Interviewer: The target is a bacterial DUF2203 family protein, or possibly one domain of it. What is the site like?

Designer: It is mostly helical, with a short stretch of strand and loop, and mixes hydrophobic side chains with charged ones. Every structure and outcome here is computed, and none has been confirmed by experiment.

Interviewer: The target sequence is: MERKERRYFTVEEARALVPRLRGLLIALQAEKRELDQLLGELRRLAPLAFLNGHGAQLERIEQRVAELTRSIREKVRVIHQLGVEVKDLDMGIVDFPSLRDGREVYLCWRVDEPTVAYWHDLDAGFRGRQPLEE

The binder is a nanobody, numbered sequentially along its chain, and starts as: DVQLVESGGGLVQAGGSLRLSCAASGFTIGAYDMYWGRQAPGKGREWVSGIKAFLDSTAYASSVKGRFTISRDNAKNTLYLQMNNLKPEDTALYYCARGRSGSDEPVYWGQGTQVTVSS

A model of the two together, with the target as the first chain:
């Protein structure tokens, strides 16, 4: 496996991607909510698999789960191809590799936030993020 | 029906390699966290490796890190464990497992495939 050179984002470059990332993440999150609901249905219906009519219902649900899974994974792949790292699907958190005083950091954005306004060290995560502007 | 079928085990000399497969049916493998575990004779089950749903991040037990690689082929609905530089202490029955989607869901396990590493 060949390692590609990592892209580092300036704050301006990360912010420019926000509109595209927001569209992808909102669509992905809607699909993930439906998927989670269907997985709950499968869990509830599995003990009833031997009753009439439930076999066909389970198959239809599984087919929809497969479709949603492919669609979600494709959107994650597109985001990763931009050099952006998806960190949490449900919260809609992404990190942008960046440099701060020559040190590797992440610029951090949650889909509900209007723009990229935070950063954190590689090991600090979302909970340890700090404002870009003081 | 949820079913997990492991294969690829066998007898191998120390330093050798094996690739285990876990064929999944009755569910979409890419929608779940998936794991490999093992059970050596006279011991309890030991977690070996896991791969997260969607983001595909992986984790390994310290005893196998750097030697084993977990992967998933969503098109084939199959989980893999590439095992390199095998040691006699890796001898065990290896299981794949589907992680829970909720706190009260049972963990589904396969029947296992035997790996025996001779010195």
């Amino acid at each position: 496996m060949e390692r590609k050179e990592r892209r580092y984002f300036t704050v301006e470059e990360a912010r420019a991607l926000v509109p595209r990332l927001r569209g992808l993440l909102i669509a992905l999150q809607a699909e993930k909510r439906e998927l989670d609901q269907l997985l709950g249905e499968l869990r509830r219906l599995a003990p009833l698999a031997f009753l009439n009519g439930h076999g066909a219902q389970l198959e239809r649900i599984e087919q929809r789960v497969a479709e949603l899974t492919r669609s979600i994974r494709e959107k994650v792949r597109v985001i990763h191809q931009l050099g952006v790292e998806v960190k949490d699907l449900d919260m809609g958190i992404v990190d942008f590799p960046s440099l701060r005083d020559g040190r590797e950091v992440y610029l951090c954005w949650r889909v509900d936030e209007p723009t990229v306004a935070y950063w954190h060290d590689l090991d600090a995560g979302f909970r340890g993020r700090q404002p870009l502007e003081e | 029906d949820v079913q997990l079928v492991e294969s690829g085990g066998g007898l191998v000399q120390a330093g050798g390699s094996l690739r285990l497969s876990c064929a999944a049916s009755g569910f979409t493998i890419g929608a779940y966290d998936m794991y490999w575990g093992r059970q050596a004779p006279g011991k309890g089950r030991e977690w070996v490796s896991g791969i997260k749903a969607f983001l595909d991040s992986t984790a390994y037990a310290s005893s196998v890190k750097g030697r084993f690689t977990i992967s998933r082929d969503n098109a084939k609905n199959t989980l893999y464990l590439q095992m390199n530089n095998l040691k006699p202490e890796d001898t065990a029955l290896y299981y794949c497992a589907r992680g829970r989607s909720g706190s009260d869901e049972p963990v589904y396990w396969g029947q296992g495939t035997q790996v025996t590493v001779s010195s």

What's the binding verdict on T to R at position 28?

Designer: Unfavorable: weaker predicted binding. In CDR1, the binder's T28 rests against target A66 and T69. The variant has no reliable pose, so I can only infer that a long, charged arginine fits there less well than a compact threonine.

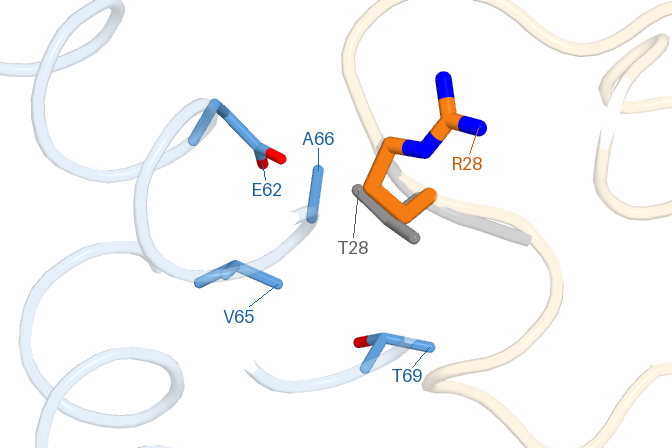
T to R at position 28, laid onto the earlier pose, with the old side chain gray, the new one orange, and target E62, V65, A66 and T69 blue. These views use one predicted model apiece and draw its polar contacts as dashes; the discussion ignores those that don't recur across predictions.

Interviewer: Say what D to Y at position 104 does to the interaction.

Designer: It loosens the predicted interaction greatly. D104, in CDR3, forms a salt bridge with target R43, which neutral tyrosine cannot do. That is a likely cause, though the variant cannot be placed with confidence.

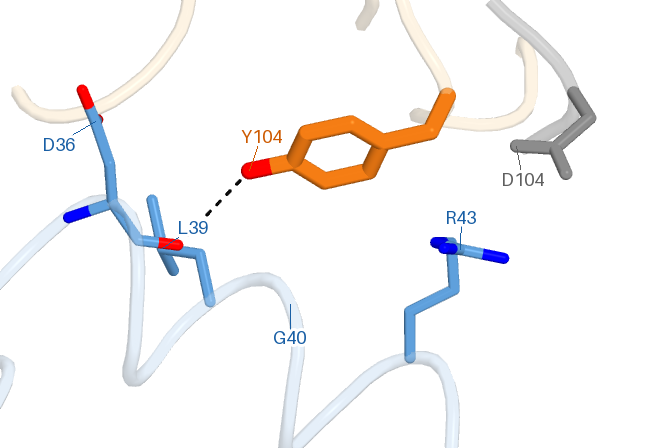
D to Y at position 104, with target D36, L39, G40 and R43.

Interviewer: Is complex formation favored or disfavored by V to D at position 107?

Designer: Favored in the prediction, so this variant becomes the parent sequence for further edits. Neither side chain at this CDR3 position keeps steady contact with the target. Elsewhere, the binder's G30 gains a backbone hydrogen bond to target R73, while its E105 leaves target R43. The benefit may be indirect.

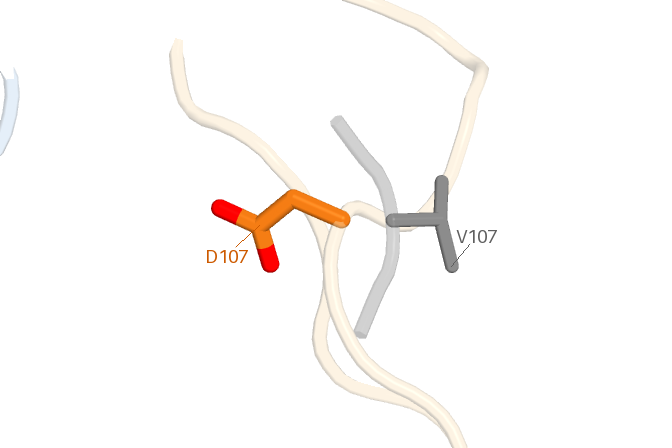
V to D at position 107, with no target residue close enough to draw.

Interviewer: Classify the effect on binding of D to T at position 56 together with R to L at position 100.

Designer: Predicted binding is decreased, and the parent sequence stays. In CDR2, T56 gives up the salt bridge to target R73. In CDR3, L100 lies against target R43, which R100 only grazes. The pose shifts: binder K52 gains a salt bridge with target D88, but binder T28 loses its packing and G30 its hydrogen bond. Neither edit can be blamed alone.

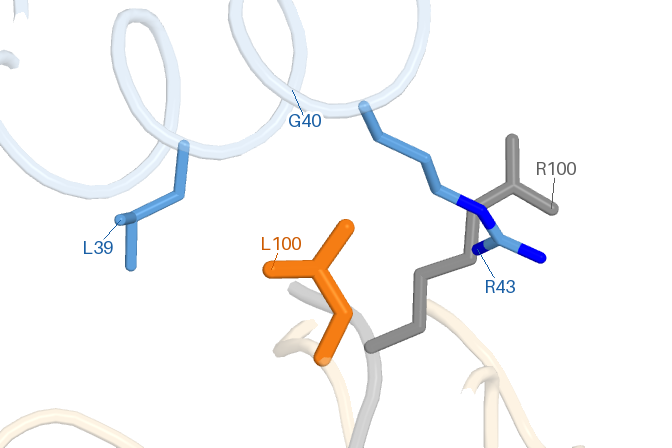
R to L at position 100, with the old binder laid onto the new pose beside target L39, G40 and R43.

Interviewer: True or false: the variant with I to F at position 29 would outperform the parent sequence.

Designer: True, it is predicted to, and F29 is carried forward. Neither residue steadily touches the target, so the larger ring may act by adjusting CDR1 from within. Neighboring T28 gains a hydrogen bond to target E62 and contact with V65. Target R73 gains a backbone hydrogen bond from binder A53 and is no longer near the like charge of binder R72, though it loses its contacts with binder D56 and N74.

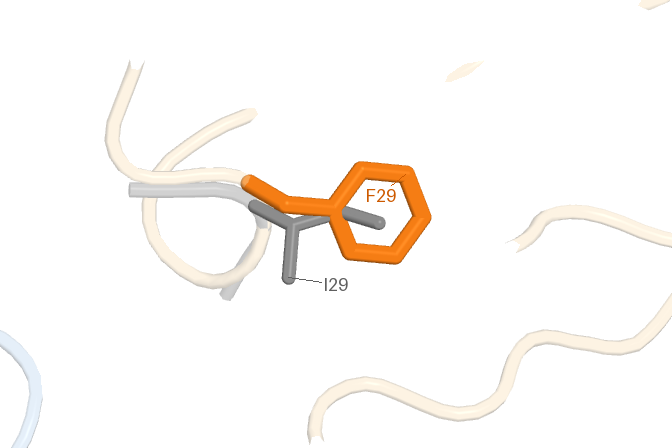
I to F at position 29, with no target residue close enough to draw.

Interviewer: Would A to M at position 31 be an affinity-maturing edit?

Designer: No, it sharply erodes predicted affinity. A31, in CDR1, just brushes target L35, L39, V65 and T69. Methionine presses against them, but the hydrogen bonds from binder T28 and A53 disappear. The extra bulk may keep its neighbors from seating properly.

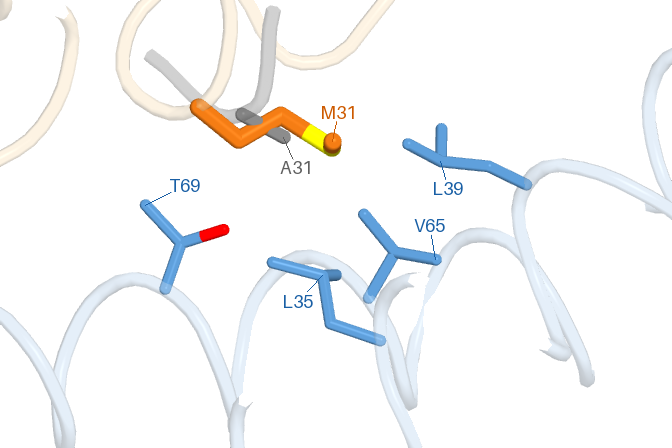
A to M at position 31, with target L35, L39, V65 and T69.

Interviewer: What's the verdict on L to R at position 55?

Designer: Indifferent: no real change in predicted binding, so L55 stays. This CDR2 leucine lies against target V76, V86, K87 and L89. Arginine loses the valines but hydrogen-bonds to the backbone of K87, which looks like an even trade.

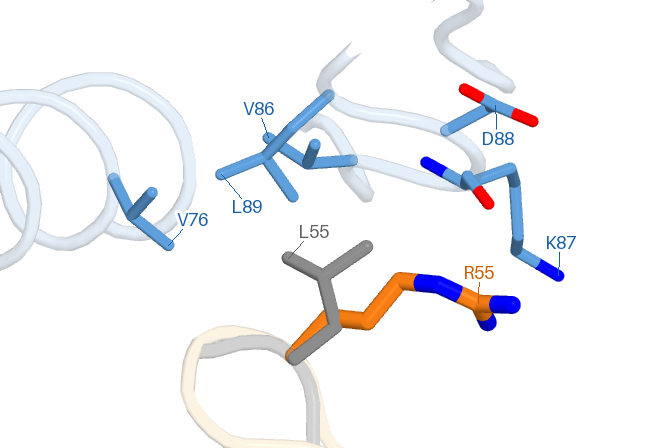
L to R at position 55, with target V76, V86, K87, D88 and L89.

Interviewer: What do A to Y at position 31 and A to P at position 53 together do to the interaction?

Designer: They loosen the modelled interaction severely, and both are dropped. Y31 leans on target L35 and L39, while binder Y32 loses its hold on L39. In CDR2, P53 only skims target R73, without alanine's backbone hydrogen bond, and binder R72 again sits near that like charge. Crowding, a constrained backbone, or both could be responsible.

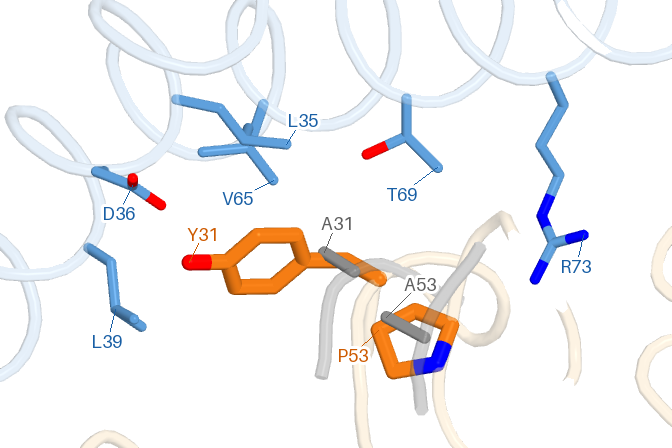
A to Y at position 31 and A to P at position 53, with target L35, D36, L39, V65, T69 and R73.

Interviewer: Is complex formation favored or disfavored by A to V at position 31?

Designer: Disfavored, as computed. Valine makes fuller contact than alanine with target L35, L39 and T69, but the binder loses the same hydrogen bonds as with methionine, along with T28's contact with target V65. Binder R98 also approaches the like charge of target R43. Even a modest increase in size seems costly here.

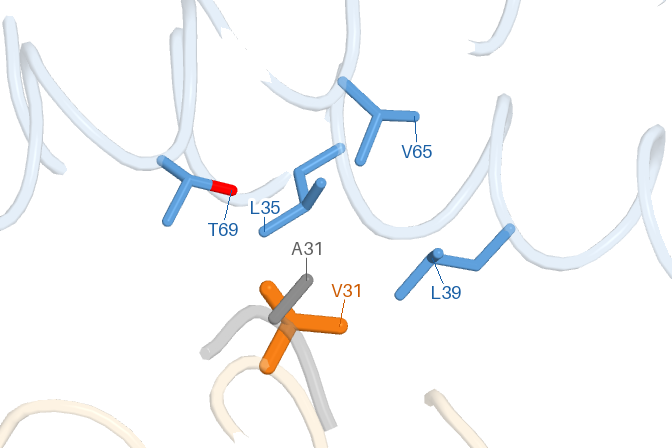
A to V at position 31, with target L35, L39, V65 and T69.

Interviewer: With G to Y at position 26, is binding increased, decreased or unchanged?

Designer: Unchanged in the prediction, so G26 remains. This CDR1 glycine hardly reaches target E62, and tyrosine finds no lasting contact, suggesting that the position lies at the fringe of the interface.

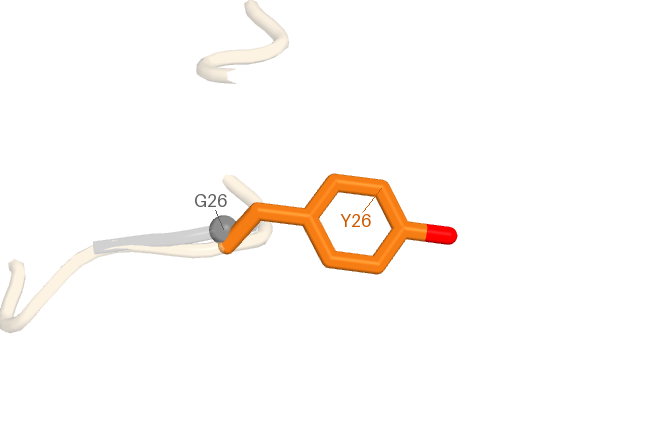
G to Y at position 26, with no target residue close enough to draw.

Interviewer: True or false: R to A at position 100 with S to V at position 101 would outperform the parent sequence.

Designer: True, stronger binding is predicted, and both edits are kept. In the parent sequence, R100 holds its positive charge against target R43, whereas alanine keeps the contact without the repulsion. V101 gives up serine's hydrogen bond and packing with target D36, stays on L39 and adds a backbone hydrogen bond to R43. Binder A53 loses its bond to target R73. Better pairing with R43 plausibly outweighs the losses, but the credit belongs to the pair.

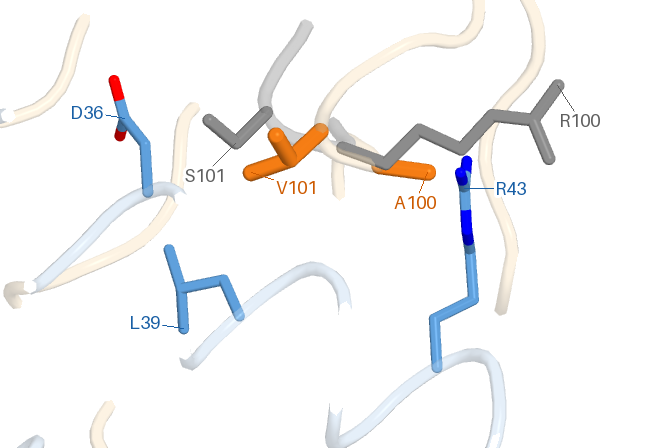
R to A at position 100 and S to V at position 101, with target D36, L39 and R43.

Interviewer: Would A to Y at position 31, on its own, mature affinity?

Designer: No, predicted affinity falls steeply. A31 now nestles against target L35, and the tyrosine variant has no dependable pose. Tyrosine is thus costly even without the proline, consistent with limited room.

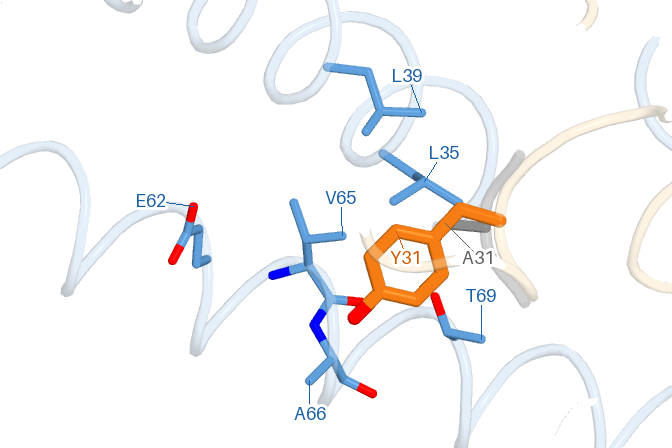
A to Y at position 31, with target L35, L39, E62, V65, A66 and T69.

Interviewer: What's the verdict on T to R at position 28 with F to L at position 54?

Designer: Unfavorable: much weaker predicted binding. R28 keeps target V65 and A66 but loses T69. In CDR2, L54 retains the ring's partners, target L35, T69, I72 and L89, adding K32 and a backbone hydrogen bond to R73. Binder D56 regains its salt bridge, but binder R72 nears target R73 and binder L55 leaves target K87. The contacts don't readily explain so large a drop. Arginine alone is unfavorable in the starting design, and leucine's share is unknown.

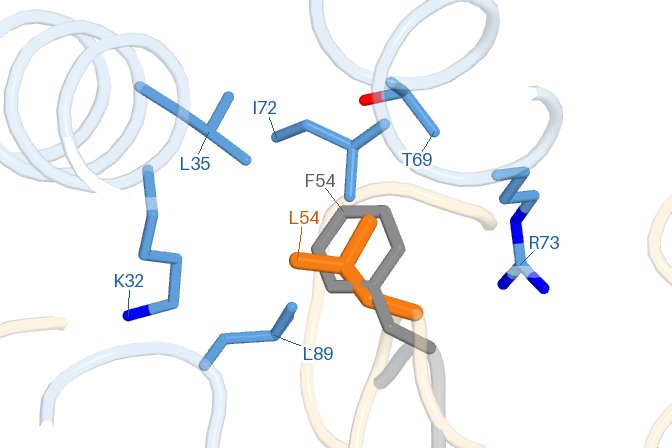
F to L at position 54, with target K32, L35, T69, I72, R73 and L89.

Interviewer: Say what L to Y at position 55 does to the interaction.

Designer: Nothing notable; the predicted interaction holds, and leucine stays. Tyrosine loses target V76 but still covers V86 through L89. As with arginine, contact with V76 appears dispensable.

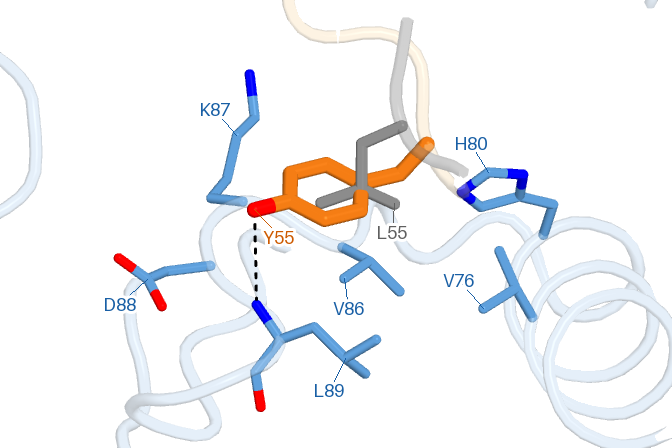
L to Y at position 55, with target V76, H80, V86, K87, D88 and L89.

Interviewer: Is complex formation favored or disfavored by F to Y at position 54 with D to N at position 107?

Designer: Strongly disfavored in the prediction. Y54 keeps the ring's contacts, reaches target R73 and hydrogen-bonds to T69, while binder R72 comes near R73. N107, like D107 in this parent sequence, only grazes target R43. A hydroxyl among hydrophobic residues may be costly, as may losing a negative charge near R43, but the effects cannot be separated.

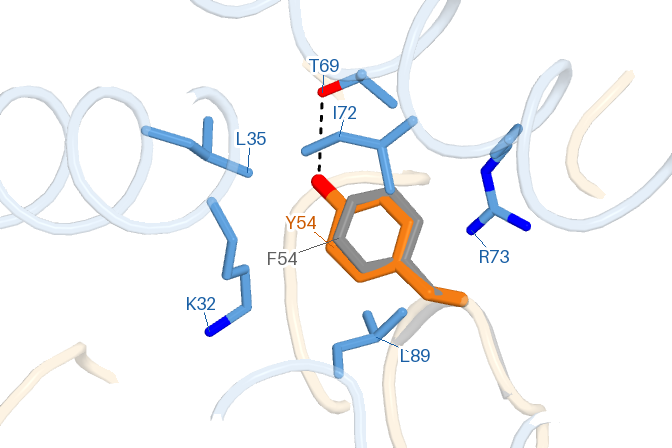
F to Y at position 54, with target K32, L35, T69, I72, R73 and L89.

Interviewer: Which design comes out best overall?

Designer: The one with I to F at position 29, R to A at position 100, S to V at position 101 and V to D at position 107. It is predicted to bind far better than the start, with a confidently modelled interface.

Its sequence is: DVQLVESGGGLVQAGGSLRLSCAASGFTFGAYDMYWGRQAPGKGREWVSGIKAFLDSTAYASSVKGRFTISRDNAKNTLYLQMNNLKPEDTALYYCARGAVGSDEPDYWGQGTQVTVSS

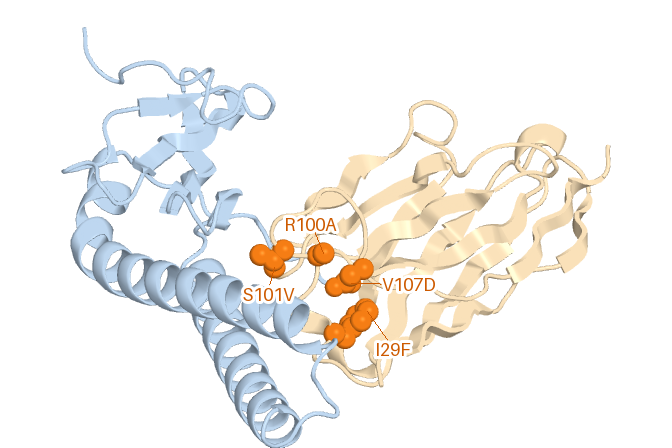
The whole final complex, with the target pale blue, the binder pale orange, and side chains that differ from the start as orange spheres.

Interviewer: What does this target want from a binder?

Designer: The predictions favor a closely fitted, largely hydrophobic surface. In CDR1, that means a compact T28 against target V65, A66 and T69, a small A31 against L35, and an aromatic Y32 on L39. In CDR2, F54 sits among target L35, T69, I72 and L89, while position 55 covers the strand and accepts leucine, arginine or tyrosine. In CDR3, they favor uncharged A100 and V101 together beside target R43, and aspartate over tyrosine at 104. Binder F29 and D107 help with little or no direct contact.

They argue against enlarging position 31, putting arginine at 28 and, less certainly, replacing F54, which is only changed alongside other edits. Positive charge close to target R43 or R73 also deserves caution, as does any new contact that costs its neighbors theirs.